Editing a minibinder against a bacterial GIY-YIG domain-containing protein

The binder covers the exposed edge of a beta sheet on its target, a bacterial GIY-YIG domain-containing protein. Aromatic and aliphatic side chains line that edge, and around it lie helices with hydrophobic and charged residues and a loop bearing a tryptophan.

The target sequence: MEGSHPAQGWSALGGSGRLLILYMHYVYIIRSDKNGKLYKGSTCDLKTRLREHNSGVTQSTKAYAPWRLVYYAVFADKTDALREELFLKSGKGRERVNFLLANTLVRCQNTKNIGGVA

The starting minibinder, 85 residues long: ENPGLVHFYMGPKNPKKAKELEAKLLDQIAKNIDDMPDDTPPEFLIPVSYAAYQQGRKELAKKILSKAKKEDFPDVRENLEKLLQ

A model of the two together, with the target as the first chain:
């Protein structure tokens, strides 16, 4: 999708830098407020994708909305992003996610216990 | 001190080359930060702010983060804000 992008007028990065900003690849983890499970994915448009997960248009995540973004990484290279997504979905990747998100997952649990206002 | 919530990767397999490109990006952003469009994607700005912090440029990191709308990505943004205090 190559629609209008917010950074089109930004030329400080030397022309190709504008393209770099517009075509970044995002690997993300969202956590369900409903059941605490994690969903891992990748996209070139993170804001739109998160909106889709929370607006009910994605069948695999619709039933357990709302979802919170708890982690993401930005890659200039799509192949690196896909490799990271596959890794995060693996058994060793789950260990890395637990390490990276140890405090975040506890904080989300505490927010839920205090009344769920984020 | 290990937030682990956002990362920025410039793509080159050579770590030295990747670090050099990241530093050049941060320098260009610093030079032109006041002219940055208001609609620059917050999902780009947040990890770039963290990259500036990791390179020891805490004031630049704060300025970059201030350009991202506060209502976007609140959970990951909060952790970065704690690091920048």
């Amino acid at each position: 999708m190559e629609g209008s992008h917010p950074a089109q007028g930004w030329s400080a990065l030397g022309g190709s830098g504008r393209l770099l900003i517009l075509y970044m690849h995002y690997v993300y983890i969202i956590r369900s407020d409903k059941n605490g499970k994690l969903y891992k994915g990748s996209t070139c448009d993170l804001k739109t994708r998160l909106r889709e997960h929370n607006s009910g248009v994605t069948q695999s995540t619709k039933a357990y909305a709302p979802w919170r973004l708890v982690y993401y990484a930005v890659f200039a290279d799509k192949t690196d992003a896909l490799r990271e997504e596959l890794f995060l979905k693996s058994g060793k990747g789950r260990e890395r996610v637990n390490f990276l998100l140890a405090n975040t997952l506890v904080r989300c649990q505490n927010t839920k216990n205090i009344g769920g206002v984020a | 001190e290990n937030p682990g919530l956002v990362h920025f990767y410039m793509g080159p397999k050579n770590p030295k080359k990747a670090k050099e490109l990241e530093a050049k990006l941060l320098d260009q952003i610093a030079k032109n930060i006041d002219d940055m469009p208001d609609d620059t994607p917050p999902e780009f700005l947040i990890p770039v702010s963290y990259a500036a912090y990791q390179q020891g440029r805490k004031e630049l990191a704060k300025k970059i983060l201030s350009k991202a709308k506060k209502e976007d990505f609140p959970d990951v943004r909060e952790n970065l804000e704690k690091l920048l205090q």

All structures and binding effects here are predicted by computation, not measured in a laboratory. Every edit is made to the binder, and each design is compared with the working design, the best one so far.

1. With proline in place of Asn2, glycine in place of Asn32 and valine in place of Thr40, would binding suffer? Result: No, predicted binding improves, and this becomes the working design. Asn32 rests against target Ala12, whereas the glycine hydrogen-bonds through its backbone to target Trp10. The valine grazes target Ala7, the proline finds no steady partner, and binder Gly4 gains a backbone hydrogen bond with target Leu100. No single edit can take the credit.

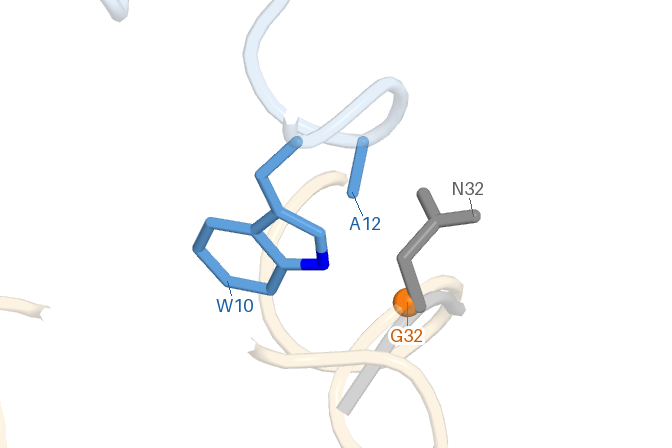
Glycine in place of Asn32 near target Trp10 and Ala12, with the old side chain gray, the new residue orange and the target's residues blue. In every panel, a dashed line is a polar contact in that particular model; the text follows the consensus of the predictions, so the two can differ.

2. With alanine in place of Gly4 and histidine in place of Leu5, does the binder attach better? Result: Yes, it is predicted to attach better, and both edits are kept. Position 4 gives up its bond to target Leu100. Leu5 only brushes target Tyr71 and Leu100, but the histidine pairs backbone to backbone with target Tyr72. Together the edits may favor longer pairing along the sheet edge.

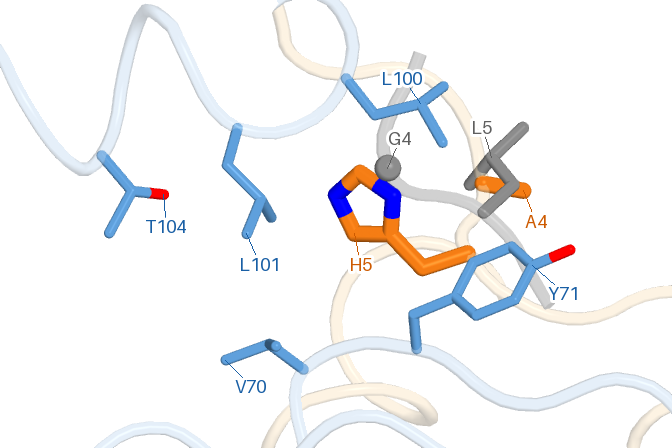
Histidine in place of Leu5 and alanine in place of Gly4, near target Val70, Tyr71, Leu100 and Leu101.

3. Does glycine in place of His7 make the association less stable? Result: No, computed stability is about the same, and the working design stands. The histidine's packing against target Tyr71 and Ala73 disappears, while the backbone hydrogen bonds to target Tyr72 and Val74 remain. The backbone seems to do much of the work at this strand position.

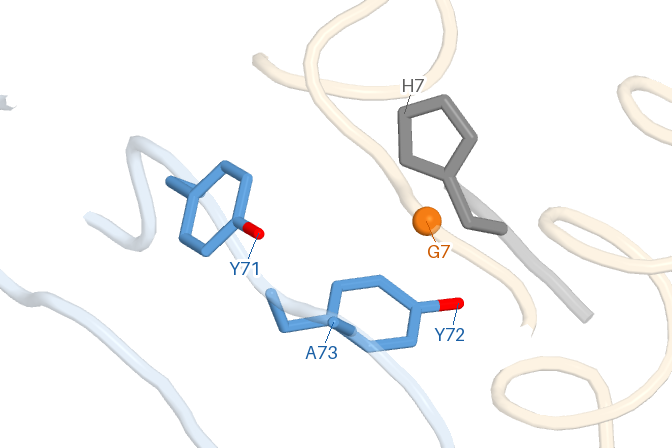
Glycine in place of His7, beside target Tyr71, Tyr72 and Ala73.

4. If we put lysine in place of Met10 and glutamate in place of Asp75, would binding suffer? Result: Yes, predicted binding suffers greatly, and neither edit is kept. Loop position 10 has no steady target contact before or after, and the glutamate keeps the aspartate's packing and salt bridge with target Arg68. Binder Asp39 even gains a salt bridge with target Arg18. The contacts do not explain the loss.

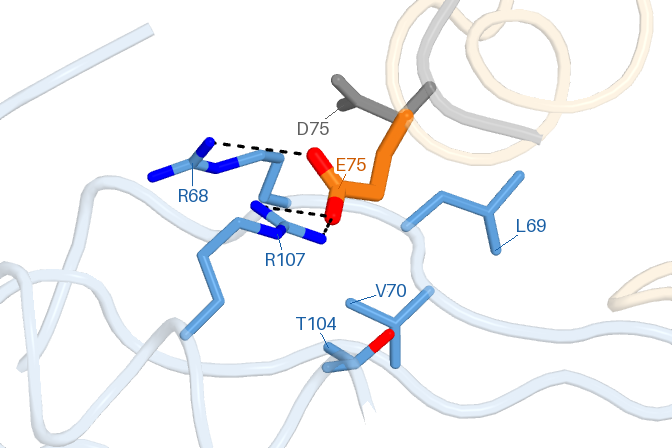
Glutamate in place of Asp75, near target Arg68, Leu69 and Val70.

5. Does the binder hold on better with threonine in place of Leu25, isoleucine in place of Gly32 and valine in place of Pro47? Result: No, its modelled hold is weaker, and the edits are dropped. The isoleucine gains packing against target Ala12 and Leu13, the valine lies on target Tyr72 and Val74 as the proline does, and position 25 still lacks a steady contact. But the binder shifts: its His7 loses a backbone bond with target Val74, its Phe8 leaves target Met24, and its Val76 leaves target Val70. Those losses may outweigh the gains.

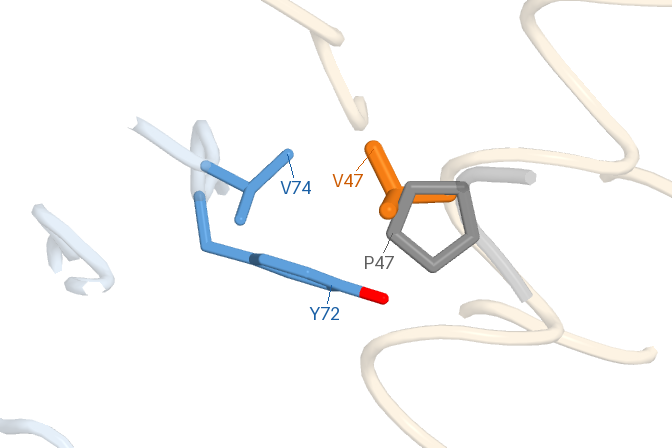
Valine in place of Pro47, beside target Tyr72 and Val74.

6. Does alanine in place of Leu25 destabilize the complex? Result: Yes, the complex is predicted to be less stable, so leucine stays. Neither side chain steadily touches the target, leaving the contacts no explanation to offer. Leucine may support the binder's first helix, and its removal could also have mattered in design 5.

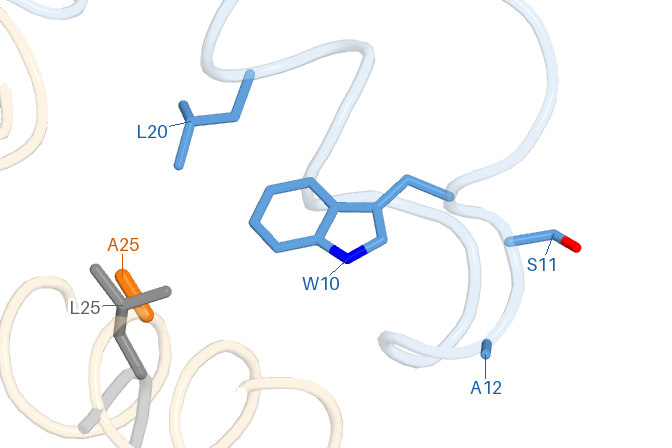
Alanine in place of Leu25, with target Trp10, Ala12 and Leu20.

7. Would binding suffer with phenylalanine in place of Lys13, asparagine in place of Leu25 and alanine in place of Val76? Result: Yes, predicted binding suffers severely, and all three are discarded. In the working design, Lys13 sits near the like charge of target Arg83, and Val76 nestles against target Leu69, Val70 and Tyr72. The edited binder cannot be placed reliably, so its contacts are unknown. Losing both the leucine and the valine is a plausible but unproven cause.

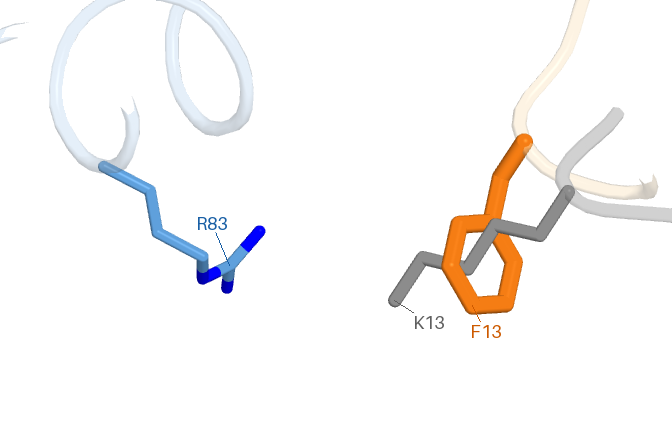
Phenylalanine in place of Lys13 near target Arg83, with the variant laid onto the earlier design's pose.

8. With valine in place of Gly11, does the binder attach better? Result: No, it is predicted to attach far less well, and glycine stays. This loop glycine has no steady target contact, while the valine skims target Val74 and Phe75. The binder shifts, taking its Phe8 off target Met24 and its Val76 off target Val70. The loop may need glycine's small size or backbone freedom.

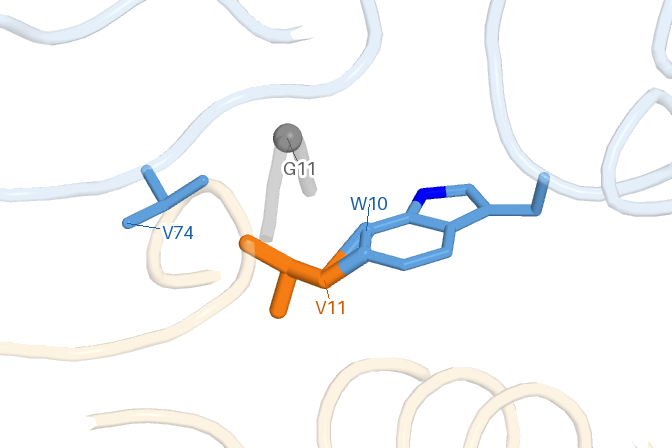
Valine in place of Gly11, with target Trp10 and Val74 and the old binder laid onto the new pose.

9. Does glutamine in place of His7 make the association less stable? Result: No, the modelled association becomes more stable, and glutamine joins the working design. It keeps the histidine's packing against target Tyr71 and Ala73 and the backbone pairing. Elsewhere, binder Asp39 and Val40 engage target Ala7, and binder Pro41 meets target Pro6. Since glycine does about as well as histidine, glutamine may offer a subtly better fit that the local contacts do not reveal.

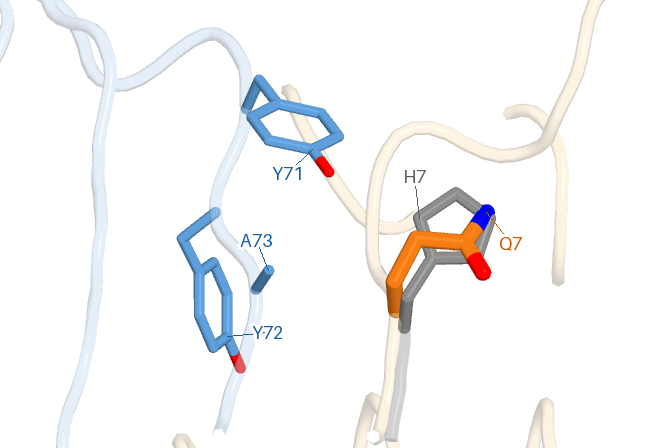
Glutamine in place of His7, beside target Tyr71, Tyr72 and Ala73.

10. If we put leucine in place of Glu78, would binding suffer? Result: No, it is expected to hold steady, and the working design is unchanged. The glutamate has no lasting target contact, and the leucine only grazes target Arg107. This helix position appears peripheral.

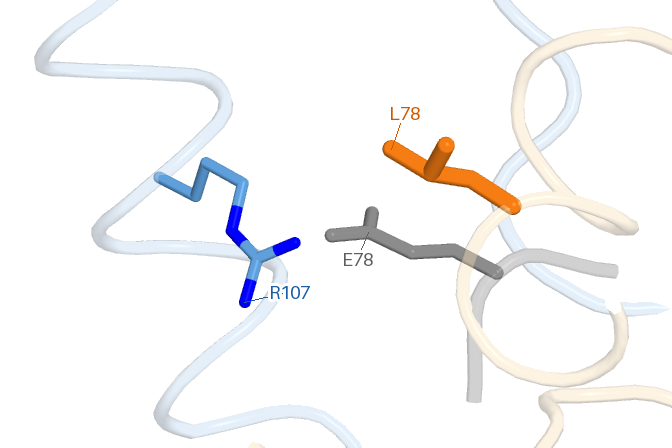
Leucine in place of Glu78, near target Arg107.

11. Is attachment better with tyrosine in place of Phe8 and glutamine in place of Glu43? Result: No, computed attachment is much weaker, and both edits are dropped. The glutamine keeps the packing against target Tyr26, Leu46 and Tyr72 and removes a like charge near target Asp45. The tyrosine retains target Val74 but loses target Met24, and binder contacts with target Ala7 and Leu100 also go. A hydroxyl may suit the nonpolar patch at position 8 poorly, though that edit is not tested alone.

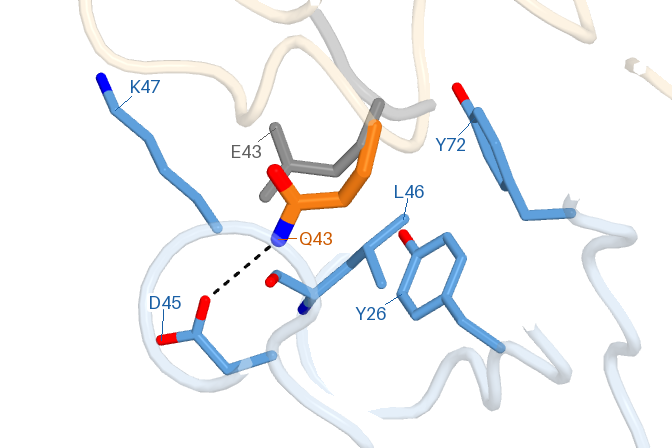
Glutamine in place of Glu43, among target Tyr26, Asp45, Leu46 and Tyr72.

12. Does isoleucine in place of Pro42 loosen the association? Result: Yes, predicted stability falls, so proline stays. The proline lightly touches target Lys47 and Tyr72, the isoleucine only the latter, and binder Asp39 loses its hydrogen bond to target Ala7. Proline often suits the start of a helix, so its value here may be structural.

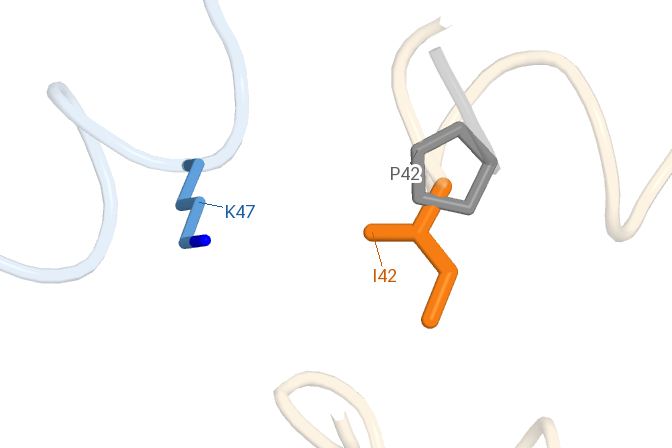
Isoleucine in place of Pro42, near target Lys47.

13. With tyrosine in place of Pro42, glutamine in place of Asp75 and isoleucine in place of Val76, would binding suffer? Result: Yes, modelled binding suffers heavily, and none is carried forward. The tyrosine makes no steady contact, the neutral glutamine forfeits the salt bridge with target Arg68, and the isoleucine trades target Val70 for Tyr71. The lost proline, lost charge and added bulk could each contribute.

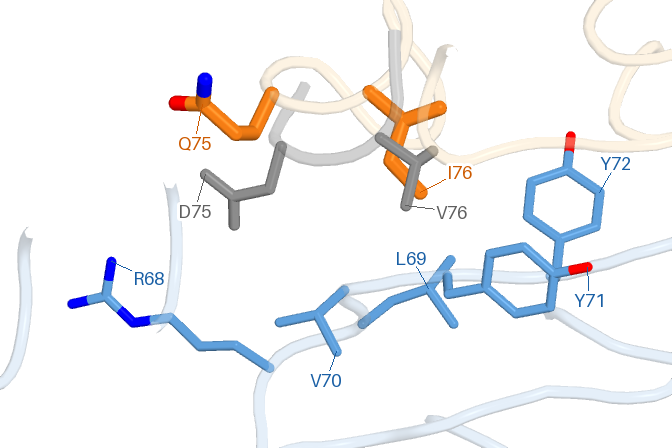
Isoleucine in place of Val76 and glutamine in place of Asp75, along target Arg68 to Tyr72.

14. With glycine in place of Pro47, does the binder attach better? Result: Yes, it is predicted to attach better, and this becomes the working design. The proline presses on target Tyr72 and Val74, which the glycine scarcely reaches. Binder His5 and Glu43 gain hydrogen bonds to the backbone of target Leu100 and Lys47 respectively, although some contacts with target Pro6 and Ala7 go. Removing a proline from within the helix may relieve strain or crowding.

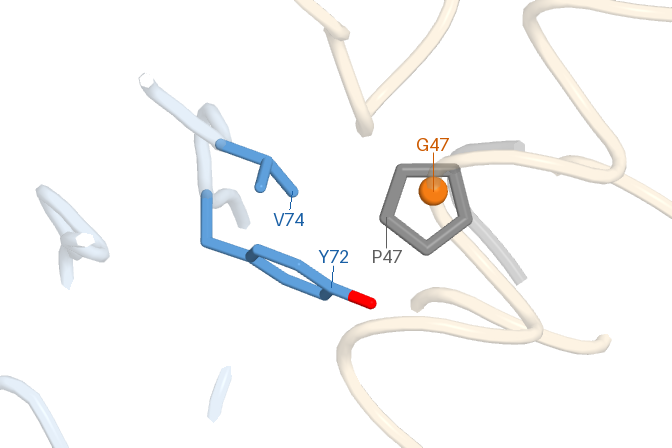
Glycine in place of Pro47, beside target Tyr72 and Val74.

15. Does serine in place of Glu43 make the complex less stable? Result: No, predicted stability is about the same, and glutamate stays. Serine preserves the packing against target Tyr26, Leu46 and Tyr72. It loses hydrogen bonds to the backbone of target Leu46 and Lys47, but gains one to target Tyr26 and removes the like charge near target Asp45. These changes may roughly cancel.

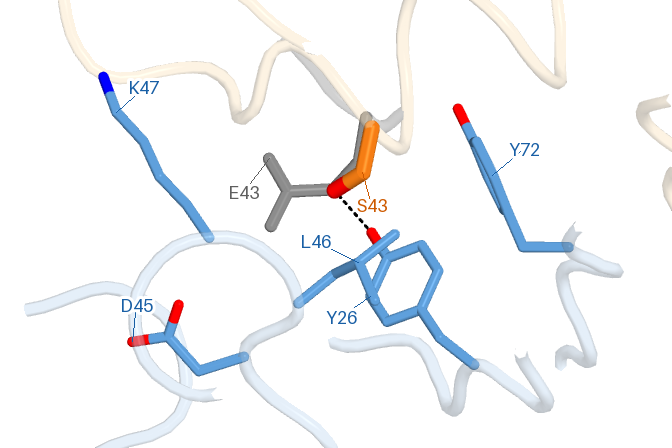
Serine in place of Glu43, among target Tyr26, Asp45, Leu46, Lys47 and Tyr72.

16. Would binding suffer with alanine in place of Val6? Result: Yes, predicted binding suffers greatly, and valine stays. Both side chains touch target Tyr72, but with alanine, binder His5 loses its packing against target Leu101. The contact changes are modest for so large a loss. Valine's branched side chain favors a strand and may cover the tyrosine more fully.

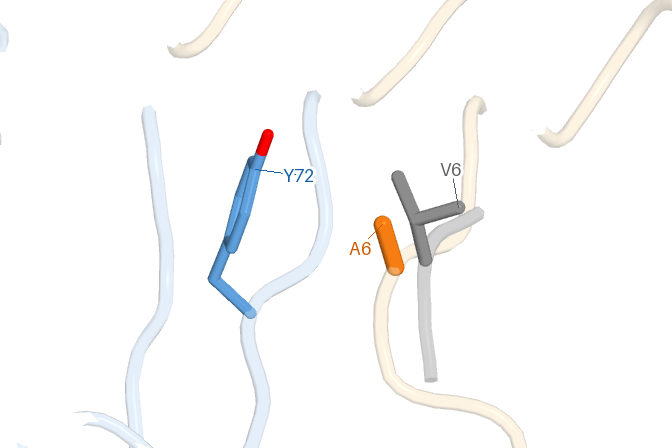
Alanine in place of Val6, beside target Tyr72.

The best overall is design 14, which is predicted to bind far better than the start and has a confidently modelled interface. It carries the edits of designs 1, 2, 9 and 14.

Its sequence: EPPAHVQFYMGPKNPKKAKELEAKLLDQIAKGIDDMPDDVPPEFLIGVSYAAYQQGRKELAKKILSKAKKEDFPDVRENLEKLLQ

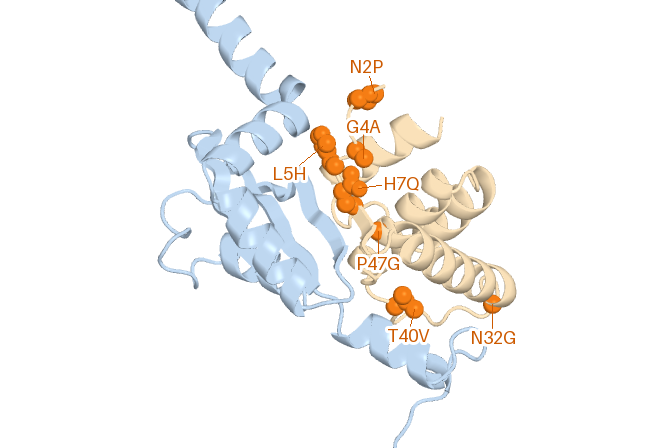
The final complex, with the target pale blue, the binder pale orange and the side chains that differ from the start as orange spheres.

What does this target want from a binder? The predictions favor backbone pairing of binder positions 5 to 9 with target Tyr72, Val74 and Ala76. Along that stretch they prefer branched valine at 6, glutamine at 7 and probably nonpolar phenylalanine at 8. On one flank, binder Ile29, Met36, Pro37 and Val40 gather around target Trp10. Elsewhere, hydrophobic binder Phe73 and Val76 cover the patch around target Leu69, while acidic binder Asp72 and Asp75 pair with target Lys47 and Arg68. Binder position 43 accepts glutamate or serine.

The predictions also favor binder residues that touch the target little: glycine at 11 and 47, leucine at 25 and proline at 42. They argue against shrinking Val6 or Leu25, adding bulk at 11 or replacing Pro42, and, less certainly because those edits come in groups, against altering Phe8, Asp75 or Val76.